User: The target is an ECF-subfamily RNA polymerase sigma-70 factor from Nocardioides, possibly just one domain, and the binder is an antibody Fv.

Target: MSPAVDESHVALVEALRQLPEAQRRALVLHHIADLSVHAVAAEVGVPEGTIKARLSRGRTALAVLLADPDDRPRGGLQEGASHA

Starting design: VH: QVQLPESGPRLVKPSETLSLTCSVSGESIPGDYYTNTWIRQHPGKGLEWIGNINLRGHASYSPSLKTRLTISIDTSKNQFYLRLNSATAADTAVYYCARLIFTVDVDDGTFSRKSVWGQGTTVTVSS VL: DIVMTQSPLSLPVTPGEPASISCRSSQSHPEFSLFKRIDWYLQKPGQSPQLLIYLAAIRASGVPDRFSGSGSGTYFTLKISRVEAEDVGVYYCMQRLDDLRTFGQGTKVEIK

Predicted complex (target, then binder):
Amino acid sequence: MSPAVDESHVALVEALRQLPEAQRRALVLHHIADLSVHAVAAEVGVPEGTIKARLSRGRTALAVLLADPDDRPRGGLQEGASHA
Amino acid sequence: QVQLPESGPRLVKPSETLSLTCSVSGESIPGDYYTNTWIRQHPGKGLEWIGNINLRGHASYSPSLKTRLTISIDTSKNQFYLRLNSATAADTAVYYCARLIFTVDVDDGTFSRKSVWGQGTTVTVSS
Amino acid sequence: DIVMTQSPLSLPVTPGEPASISCRSSQSHPEFSLFKRIDWYLQKPGQSPQLLIYLAAIRASGVPDRFSGSGSGTYFTLKISRVEAEDVGVYYCMQRLDDLRTFGQGTKVEIK
């Protein structure tokens, strides 16, 4: 097993799956597929402002999900429960 | 099997337009995203990015070439094009076309990327 | 303009041993550090370039798992855990920022 490379990809995919579908789709299309915000908005059929908001929320949620477990909030907070 | 042969005149006179065509064989797959790319390599040197164009016709260009450069696409012919005006000897290079293919399943969040390249064509600019 | 600086420019290797290539960008994208837009390409002798790694760490389809990438900010590394004879060629990093792409000058990997 090549833990560093395989863990990074798997961790990103698993974190993306925990996001609301709208945020996941915006992040994948814009940050991974290199579509502009305008192109993502056209693809999804929503205004650009909506895509910008989904990207902002999605990036924040991803940062939490991918953070070191010791840096995450304590007290019963579950992944995915803090958004949508 | 996707193939990307480059074609066009291999000898260009100074001040004339360098024009190349990339012909893409194979079908577009619904759900895939494509970035069509021109890259060149001067004799004995490394790779230099020229520009990109997507299937919707949105192009981006290297700042050093932008004022002389046009990249266009004809999806009905499955071709994309490079035009570099006012050629000089400094434009002598091997020119590659390429397609970067991004595949995504938005339902499960999995994705992959690969590249397909032409074999390259040498263009010489000289009098 | 972004300048991508690779080190070393020439890397003689012994088959079976690890190899490491570094790439430094003159600019960084701290706001989007999760999606590090550094790609790695290999041009084998007499061949067209091919994509190895994208987003700093993710292998392109069909690329063997002995290739790995890492890095953040302005400093990025490609590693080959066990070099094979077929891995010879020139390795390029490339930064994708906004609509622009910039290649490093290349690192020639060859068997010593």

How does this design sit on the target?

Expert: All structures and binding outcomes here are computed, not measured. Numbering is sequential along each chain; H: and L: mark the binder's heavy and light chains, and unprefixed residues are the target's.

H:Phe102, H:Phe111 and L:Phe35 gather around Ile32, in a largely nonpolar helical surface that includes Leu12, Val28 and Leu62. Nearby, H:Arg113, L:Arg37, L:Arg96 and L:Arg101 form salt bridges with the loop residue Asp34, while H:Tyr33 and H:Arg56 meet Glu43. This design is the first reference, the running best against which each trial is compared.

User: What comes of changing H:threonine 110 to phenylalanine, in CDR-H3?

Expert: Computed binding is about the same, so the reference stays. The threonine only grazes Val13, and the phenylalanine finds no lasting contact, so the added ring seems to go unused.

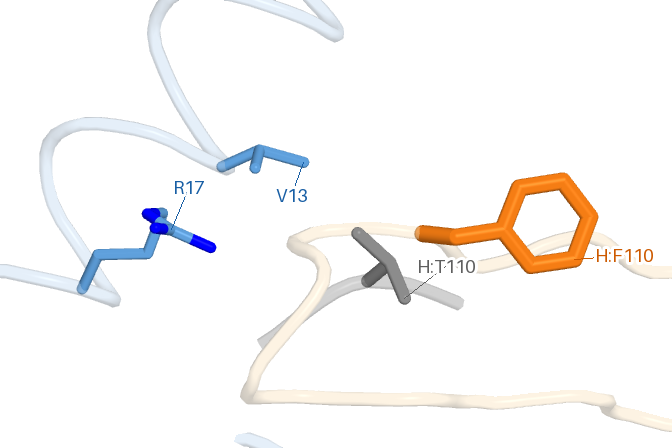
H:threonine 110 to phenylalanine near Val13 and Arg17, with the old side chain gray, the new one orange and target residues blue. The close-ups each come from a single predicted structure, whose polar contacts are dashed; the text follows the consensus of the predictions, so the two can differ.

User: And H:tyrosine 33 to valine with L:leucine 34 to phenylalanine, both in the first CDRs?

Expert: The pair ranks about level with the reference and is not kept. H:Val33 still lies against Ala33 and Leu35 but gives up the tyrosine's contact with Leu29 and hydrogen bond to Glu43. L:Phe34 extends the leucine's packing on Leu62 and Ala63 to Arg59 and Leu66. Loss and gain may cancel.

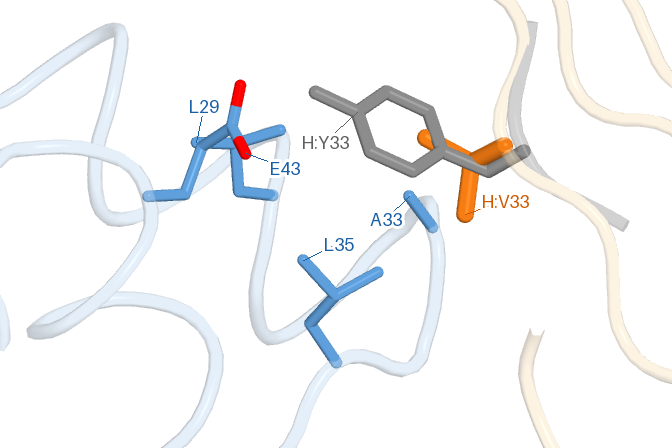
H:tyrosine 33 to valine, with Leu29, Ala33, Leu35 and Glu43.

User: What about H:threonine 35 to isoleucine in CDR-H1, with H:arginine 56 to lysine in CDR-H2?

Expert: Computed binding goes up, and this becomes the reference. H:Ile35 rests against Asp34, where the threonine had no stable contact. H:Lys56 only brushes Glu43, losing the arginine's salt bridge. The new packing might help, but this trial cannot separate the edits.

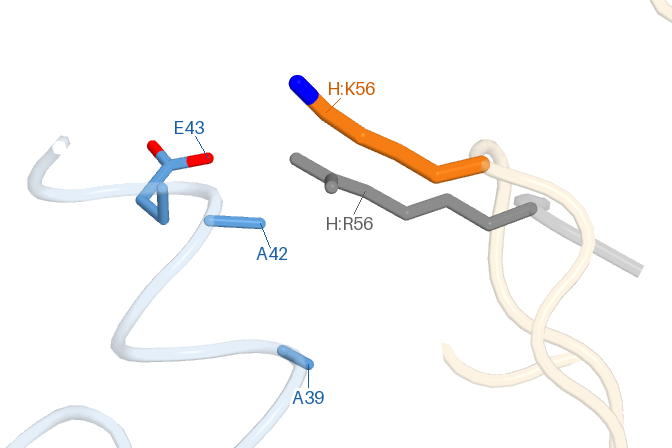
H:arginine 56 to lysine, with Ala39, Ala42 and Glu43.

User: Suppose only H:lysine 56 to arginine is applied, reversing that edit?

Expert: It scores below the reference, so lysine stays. The Glu43 salt bridge returns, but the light chain loses packing on Leu27, His31 and Arg59. Lysine is therefore preferred in this background, perhaps because arginine seats the binder less favorably elsewhere.

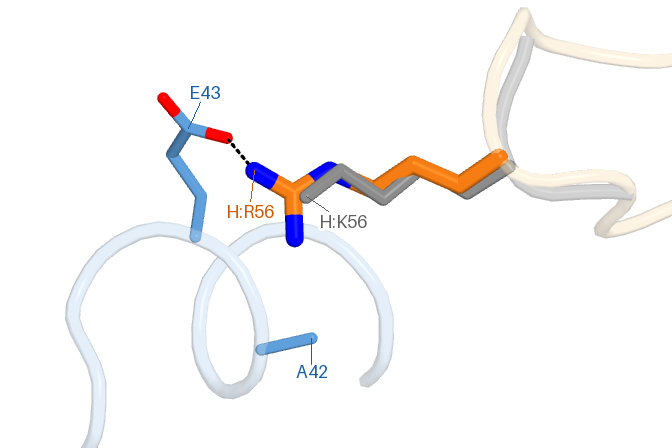
H:lysine 56 to arginine, with Ala42 and Glu43.

User: How does L:arginine 59 to proline fare, in CDR-L2?

Expert: The ranking hardly moves, and the edit is dropped. The arginine's initial salt bridge with Asp6 is only a glancing contact in the reference, and proline has no consistent partner. This charge appears dispensable.

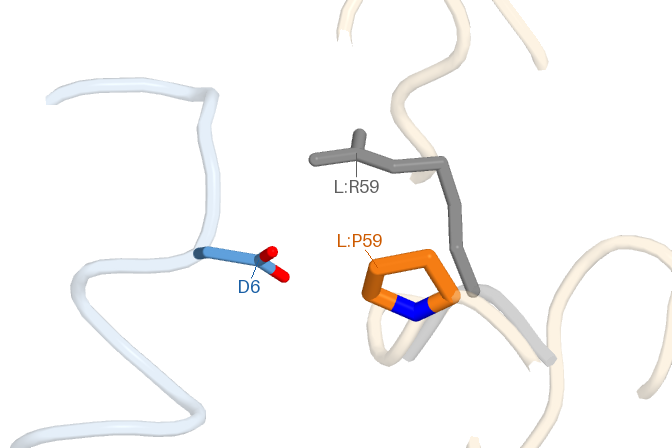
L:arginine 59 to proline, with Asp6.

User: And its neighbor, L:isoleucine 58 to glutamate?

Expert: It scores about even, leaving the reference in place. Glutamate keeps the isoleucine's packing on His9 and adds a hydrogen bond to it, while L:Phe35 loses Leu12 and Leu27. The site seems to accept either polar or nonpolar chemistry.

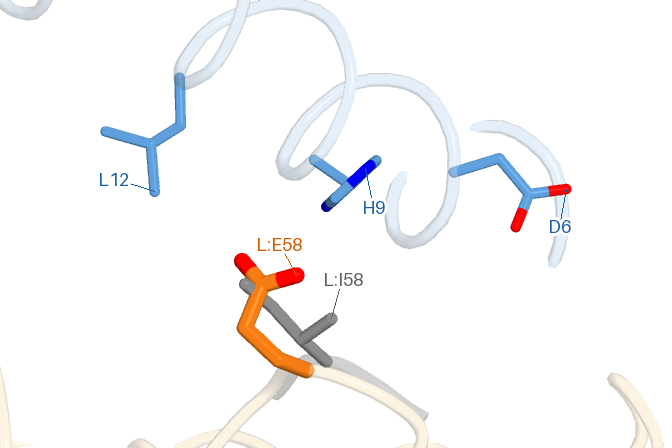
L:isoleucine 58 to glutamate, with Asp6, His9 and Leu12.

User: What happens with H:glycine 109 to leucine in CDR-H3 and L:phenylalanine 35 to threonine in CDR-L1?

Expert: This design is predicted to bind worse and is set aside. H:Leu109 packs against Val13, Leu16, Arg17 and Arg24, a patch the glycine merely skirted. However, L:Thr35 holds none of the phenylalanine's contacts with Leu12, Leu27, His31, Ile32 and Leu62, and H:Arg113 loses its hydrogen bond to the Ile32 backbone. Vacating the ring's nonpolar site is a plausible cause, though the leucine could contribute.

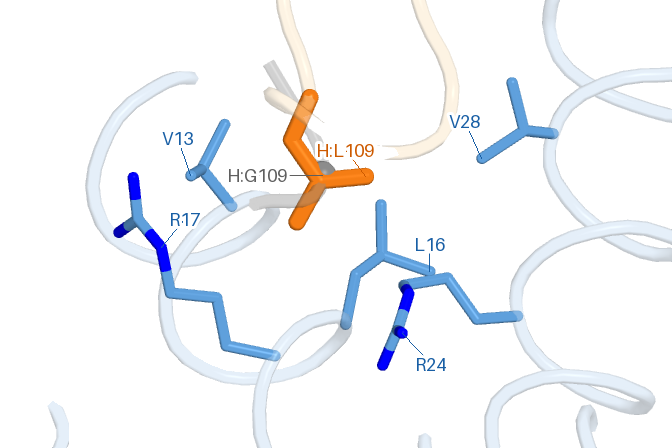
H:glycine 109 to leucine, with Val13, Leu16, Arg17, Arg24 and Val28.

User: How about H:tyrosine 33 to methionine with H:isoleucine 35 to glycine?

Expert: The pair underperforms in silico, so neither edit carries forward. The tyrosine packs on Leu29, Leu35 and Glu43 and hydrogen-bonds to that glutamate, whereas methionine just grazes Ala33. Glycine has no side chain to lay against Asp34. Since the earlier design with H:Val33 held level, the missing hydrogen bond alone is an unlikely explanation; the broader loss of packing fits better.

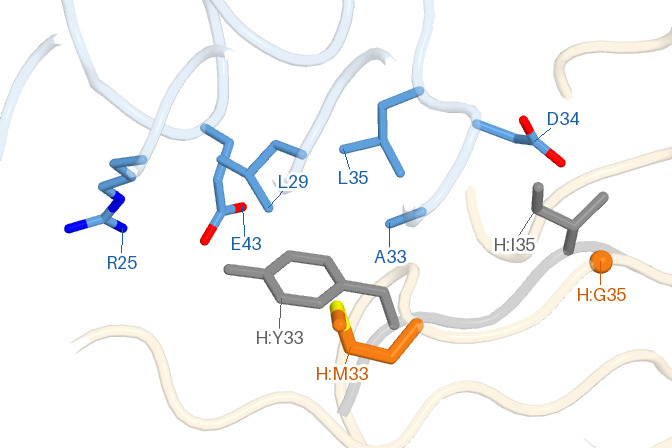
H:tyrosine 33 to methionine and H:isoleucine 35 to glycine, with Arg25, Leu29, Ala33, Asp34, Leu35 and Glu43.

User: And H:lysine 56 to tyrosine with L:glutamate 31 to proline, the latter in CDR-L1?

Expert: Computed binding goes down sharply, and the reference stands. H:Tyr56 gains packing on Ala39 and a hydrogen bond to Glu43. L:Pro31 loses the glutamate's faint contacts with His31 and Arg59. Along the same loop, L:Phe32 leaves His31, and L:Leu34 trades Arg59 and Ala63 for Leu66. Proline may distort the loop, but either edit could be responsible.

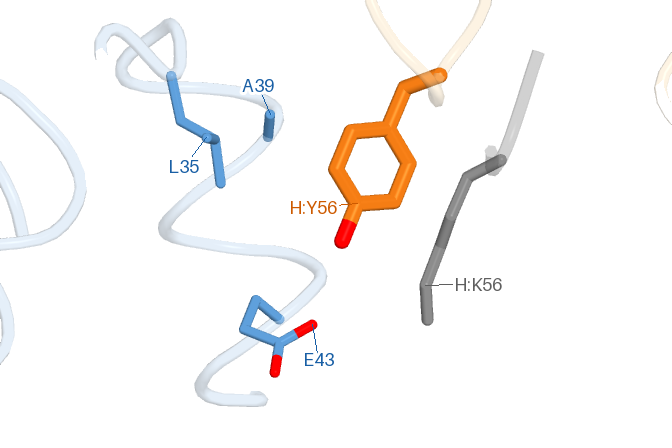
H:lysine 56 to tyrosine, with Leu35, Ala39 and Glu43.

User: What of L:phenylalanine 35 to valine, together with L:alanine 57 to proline in CDR-L2?

Expert: It ranks far worse and is discarded. The prediction gives no reliable placement of the binder, so new contacts cannot be read. Valine may be too short to fill the ring's site, and proline may strain the loop where alanine lay lightly against Asp6 and Ser8.

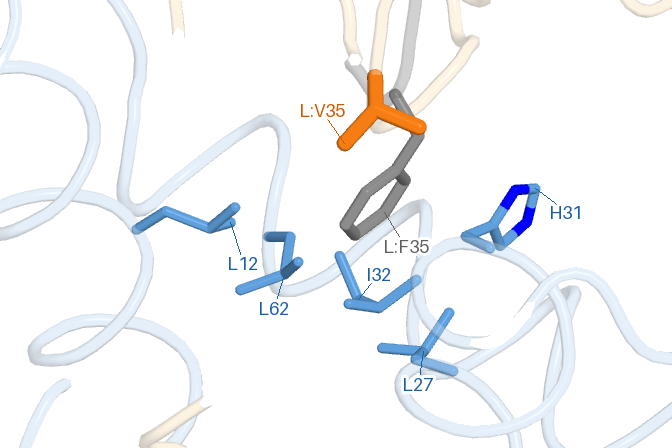
L:phenylalanine 35 to valine, with Leu12, Leu27, His31, Ile32 and Leu62.

User: At the same positions, what about L:phenylalanine 35 to leucine and L:alanine 57 to asparagine?

Expert: This scores below the reference, which is retained. L:Leu35 keeps Leu12 and His31 but misses Leu27, Ile32 and Leu62, and L:Asn57 only skims Ser8. Every smaller replacement for L:Phe35 so far accompanies a drop, suggesting that the site needs the ring's breadth, although each comes with a second edit.

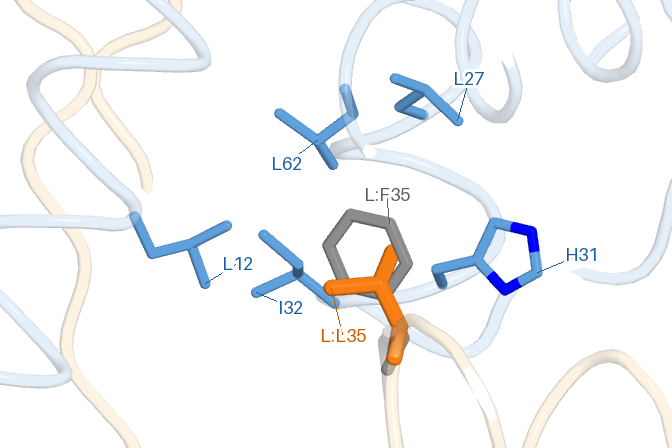
L:phenylalanine 35 to leucine, with Leu12, Leu27, His31, Ile32 and Leu62.

User: How do L:leucine 34 to proline in CDR-L1 and L:arginine 101 to lysine in CDR-L3 do?

Expert: The design is predicted to bind far better and becomes the reference. L:Pro34 keeps the leucine's packing on Arg59, Leu62 and Ala63 and adds Leu66, while L:Lys101 preserves the Asp34 salt bridge. Elsewhere, H:His58 settles against His38 and Ala39, and L:Phe35 reaches Arg59, although CDR-H3 loses contacts with Arg24, Arg25 and Val28.

Phenylalanine at L:34 also reached Leu66 with no net gain, so proline's contribution may lie in shaping the loop. The lysine may share the credit.

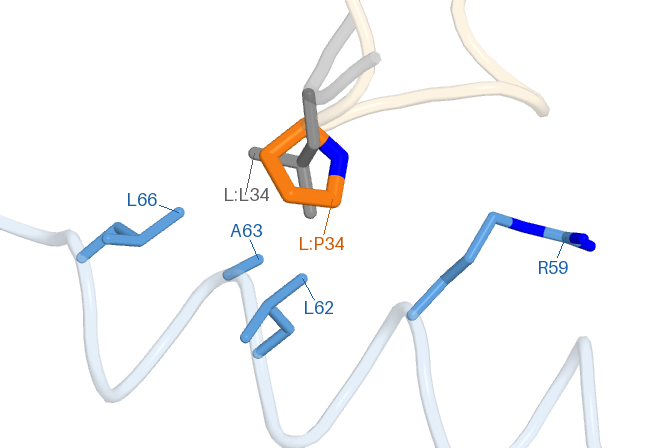
L:leucine 34 to proline, with Arg59, Leu62, Ala63 and Leu66.

User: What does H:valine 104 to tyrosine do, in CDR-H3?

Expert: It outperforms the reference in silico and replaces it. The valine now scarcely reaches Val28, whereas tyrosine packs against it. This lone edit earns the gain, probably because the longer aromatic side chain spans the gap to a nonpolar partner.

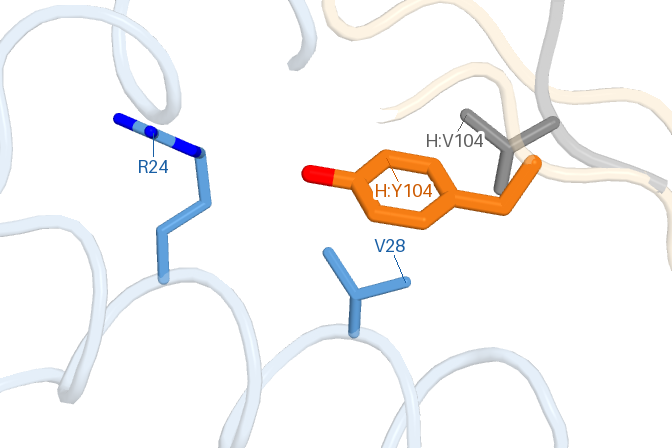
H:valine 104 to tyrosine, with Arg24 and Val28.

User: And H:lysine 56 to arginine with L:lysine 101 to arginine?

Expert: Computed binding goes down, so both lysines stay. In the reference, H:Lys56 now forms a salt bridge with Glu43, while arginine only brushes Ala42. Either residue at L:101 pairs with Asp34. The result agrees with the earlier preference for lysine at H:56 but leaves L:101 unresolved.

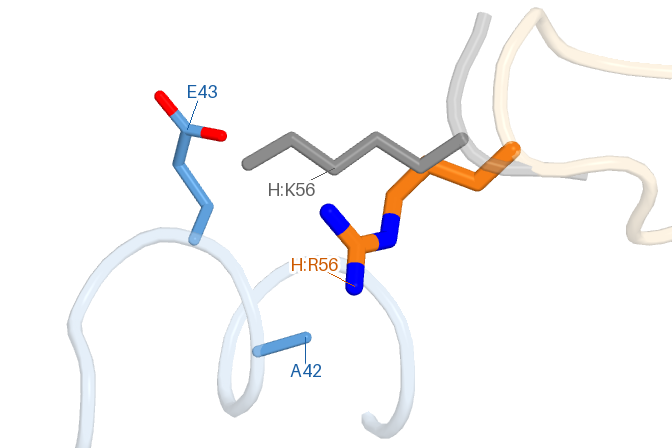
H:lysine 56 to arginine, with Ala42 and Glu43.

User: What about L:leucine 55 to tyrosine in CDR-L2 with L:arginine 96 to isoleucine in CDR-L3?

Expert: The pair scores far below the reference and is not adopted. L:Tyr55 keeps the leucine's contact with Ile32 and adds packing and a backbone hydrogen bond at His31. L:Ile96 forfeits the arginine's own hydrogen bond to that backbone and its Asp34 salt bridge. The binder shifts, pulling H:Phe111 off His9 and H:His58 off Ala39. Lost charge pairing, crowding by the tyrosine, or both could explain the drop.

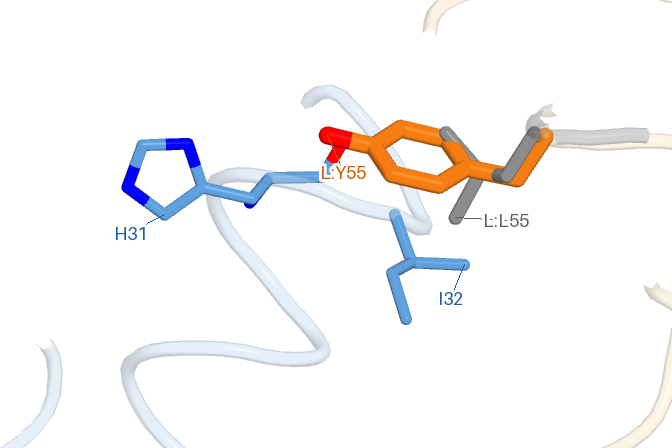
L:leucine 55 to tyrosine, with His31 and Ile32 and the old binder overlaid on the new pose.

User: Which design is best overall?

Expert: It is the reference that gained H:Tyr104, also carrying H:Ile35, H:Lys56, L:Pro34 and L:Lys101. It ranks far better than the start, and its interface is predicted with confidence.

Final design: VH: QVQLPESGPRLVKPSETLSLTCSVSGESIPGDYYINTWIRQHPGKGLEWIGNINLKGHASYSPSLKTRLTISIDTSKNQFYLRLNSATAADTAVYYCARLIFTYDVDDGTFSRKSVWGQGTTVTVSS VL: DIVMTQSPLSLPVTPGEPASISCRSSQSHPEFSPFKRIDWYLQKPGQSPQLLIYLAAIRASGVPDRFSGSGSGTYFTLKISRVEAEDVGVYYCMQRLDDLKTFGQGTKVEIK

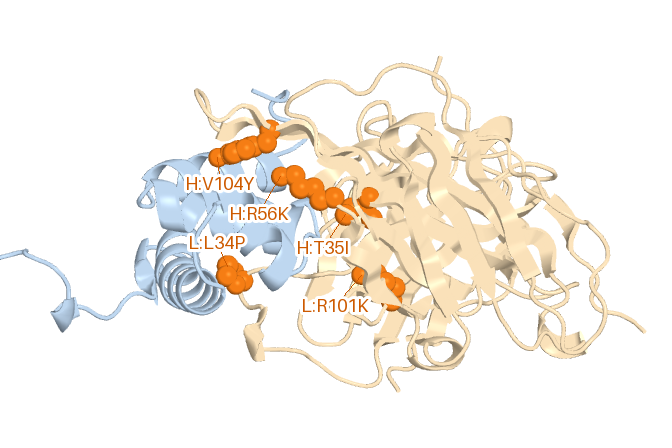
The whole final complex, with the target pale blue, the binder pale orange and side chains that differ from the start as orange spheres.

User: What does this target want from a binder?

Expert: The predictions favor broad nonpolar side chains around His31 and Ile32. L:Phe35 spans from there to Leu27 and Leu62, supported by L:Phe32, L:Leu55, H:Phe102 and H:Phe111, though these supporting residues are inferred mainly from contacts. On the flanks, the best design uses tyrosine at H:104 against Val28 and compact proline at L:34 against the helix from Arg59 to Leu66.

Asp34 is met by positive charges from L:Arg37, L:Arg96 and L:Lys101. Near Glu43, lysine is favored over arginine at H:56, with H:Tyr33 supplying packing and a hydrogen bond. The edits tried at H:110, L:58 and L:59 make little difference.

On the evidence of paired edits, the predictions discourage shrinking L:Phe35, stripping packing from H:33 and H:35 together, combining tyrosine at H:56 with proline at L:31, and removing the charge at L:96 while enlarging L:55. An added hydrogen bond or salt bridge does not ensure better computed binding when packing is lost elsewhere.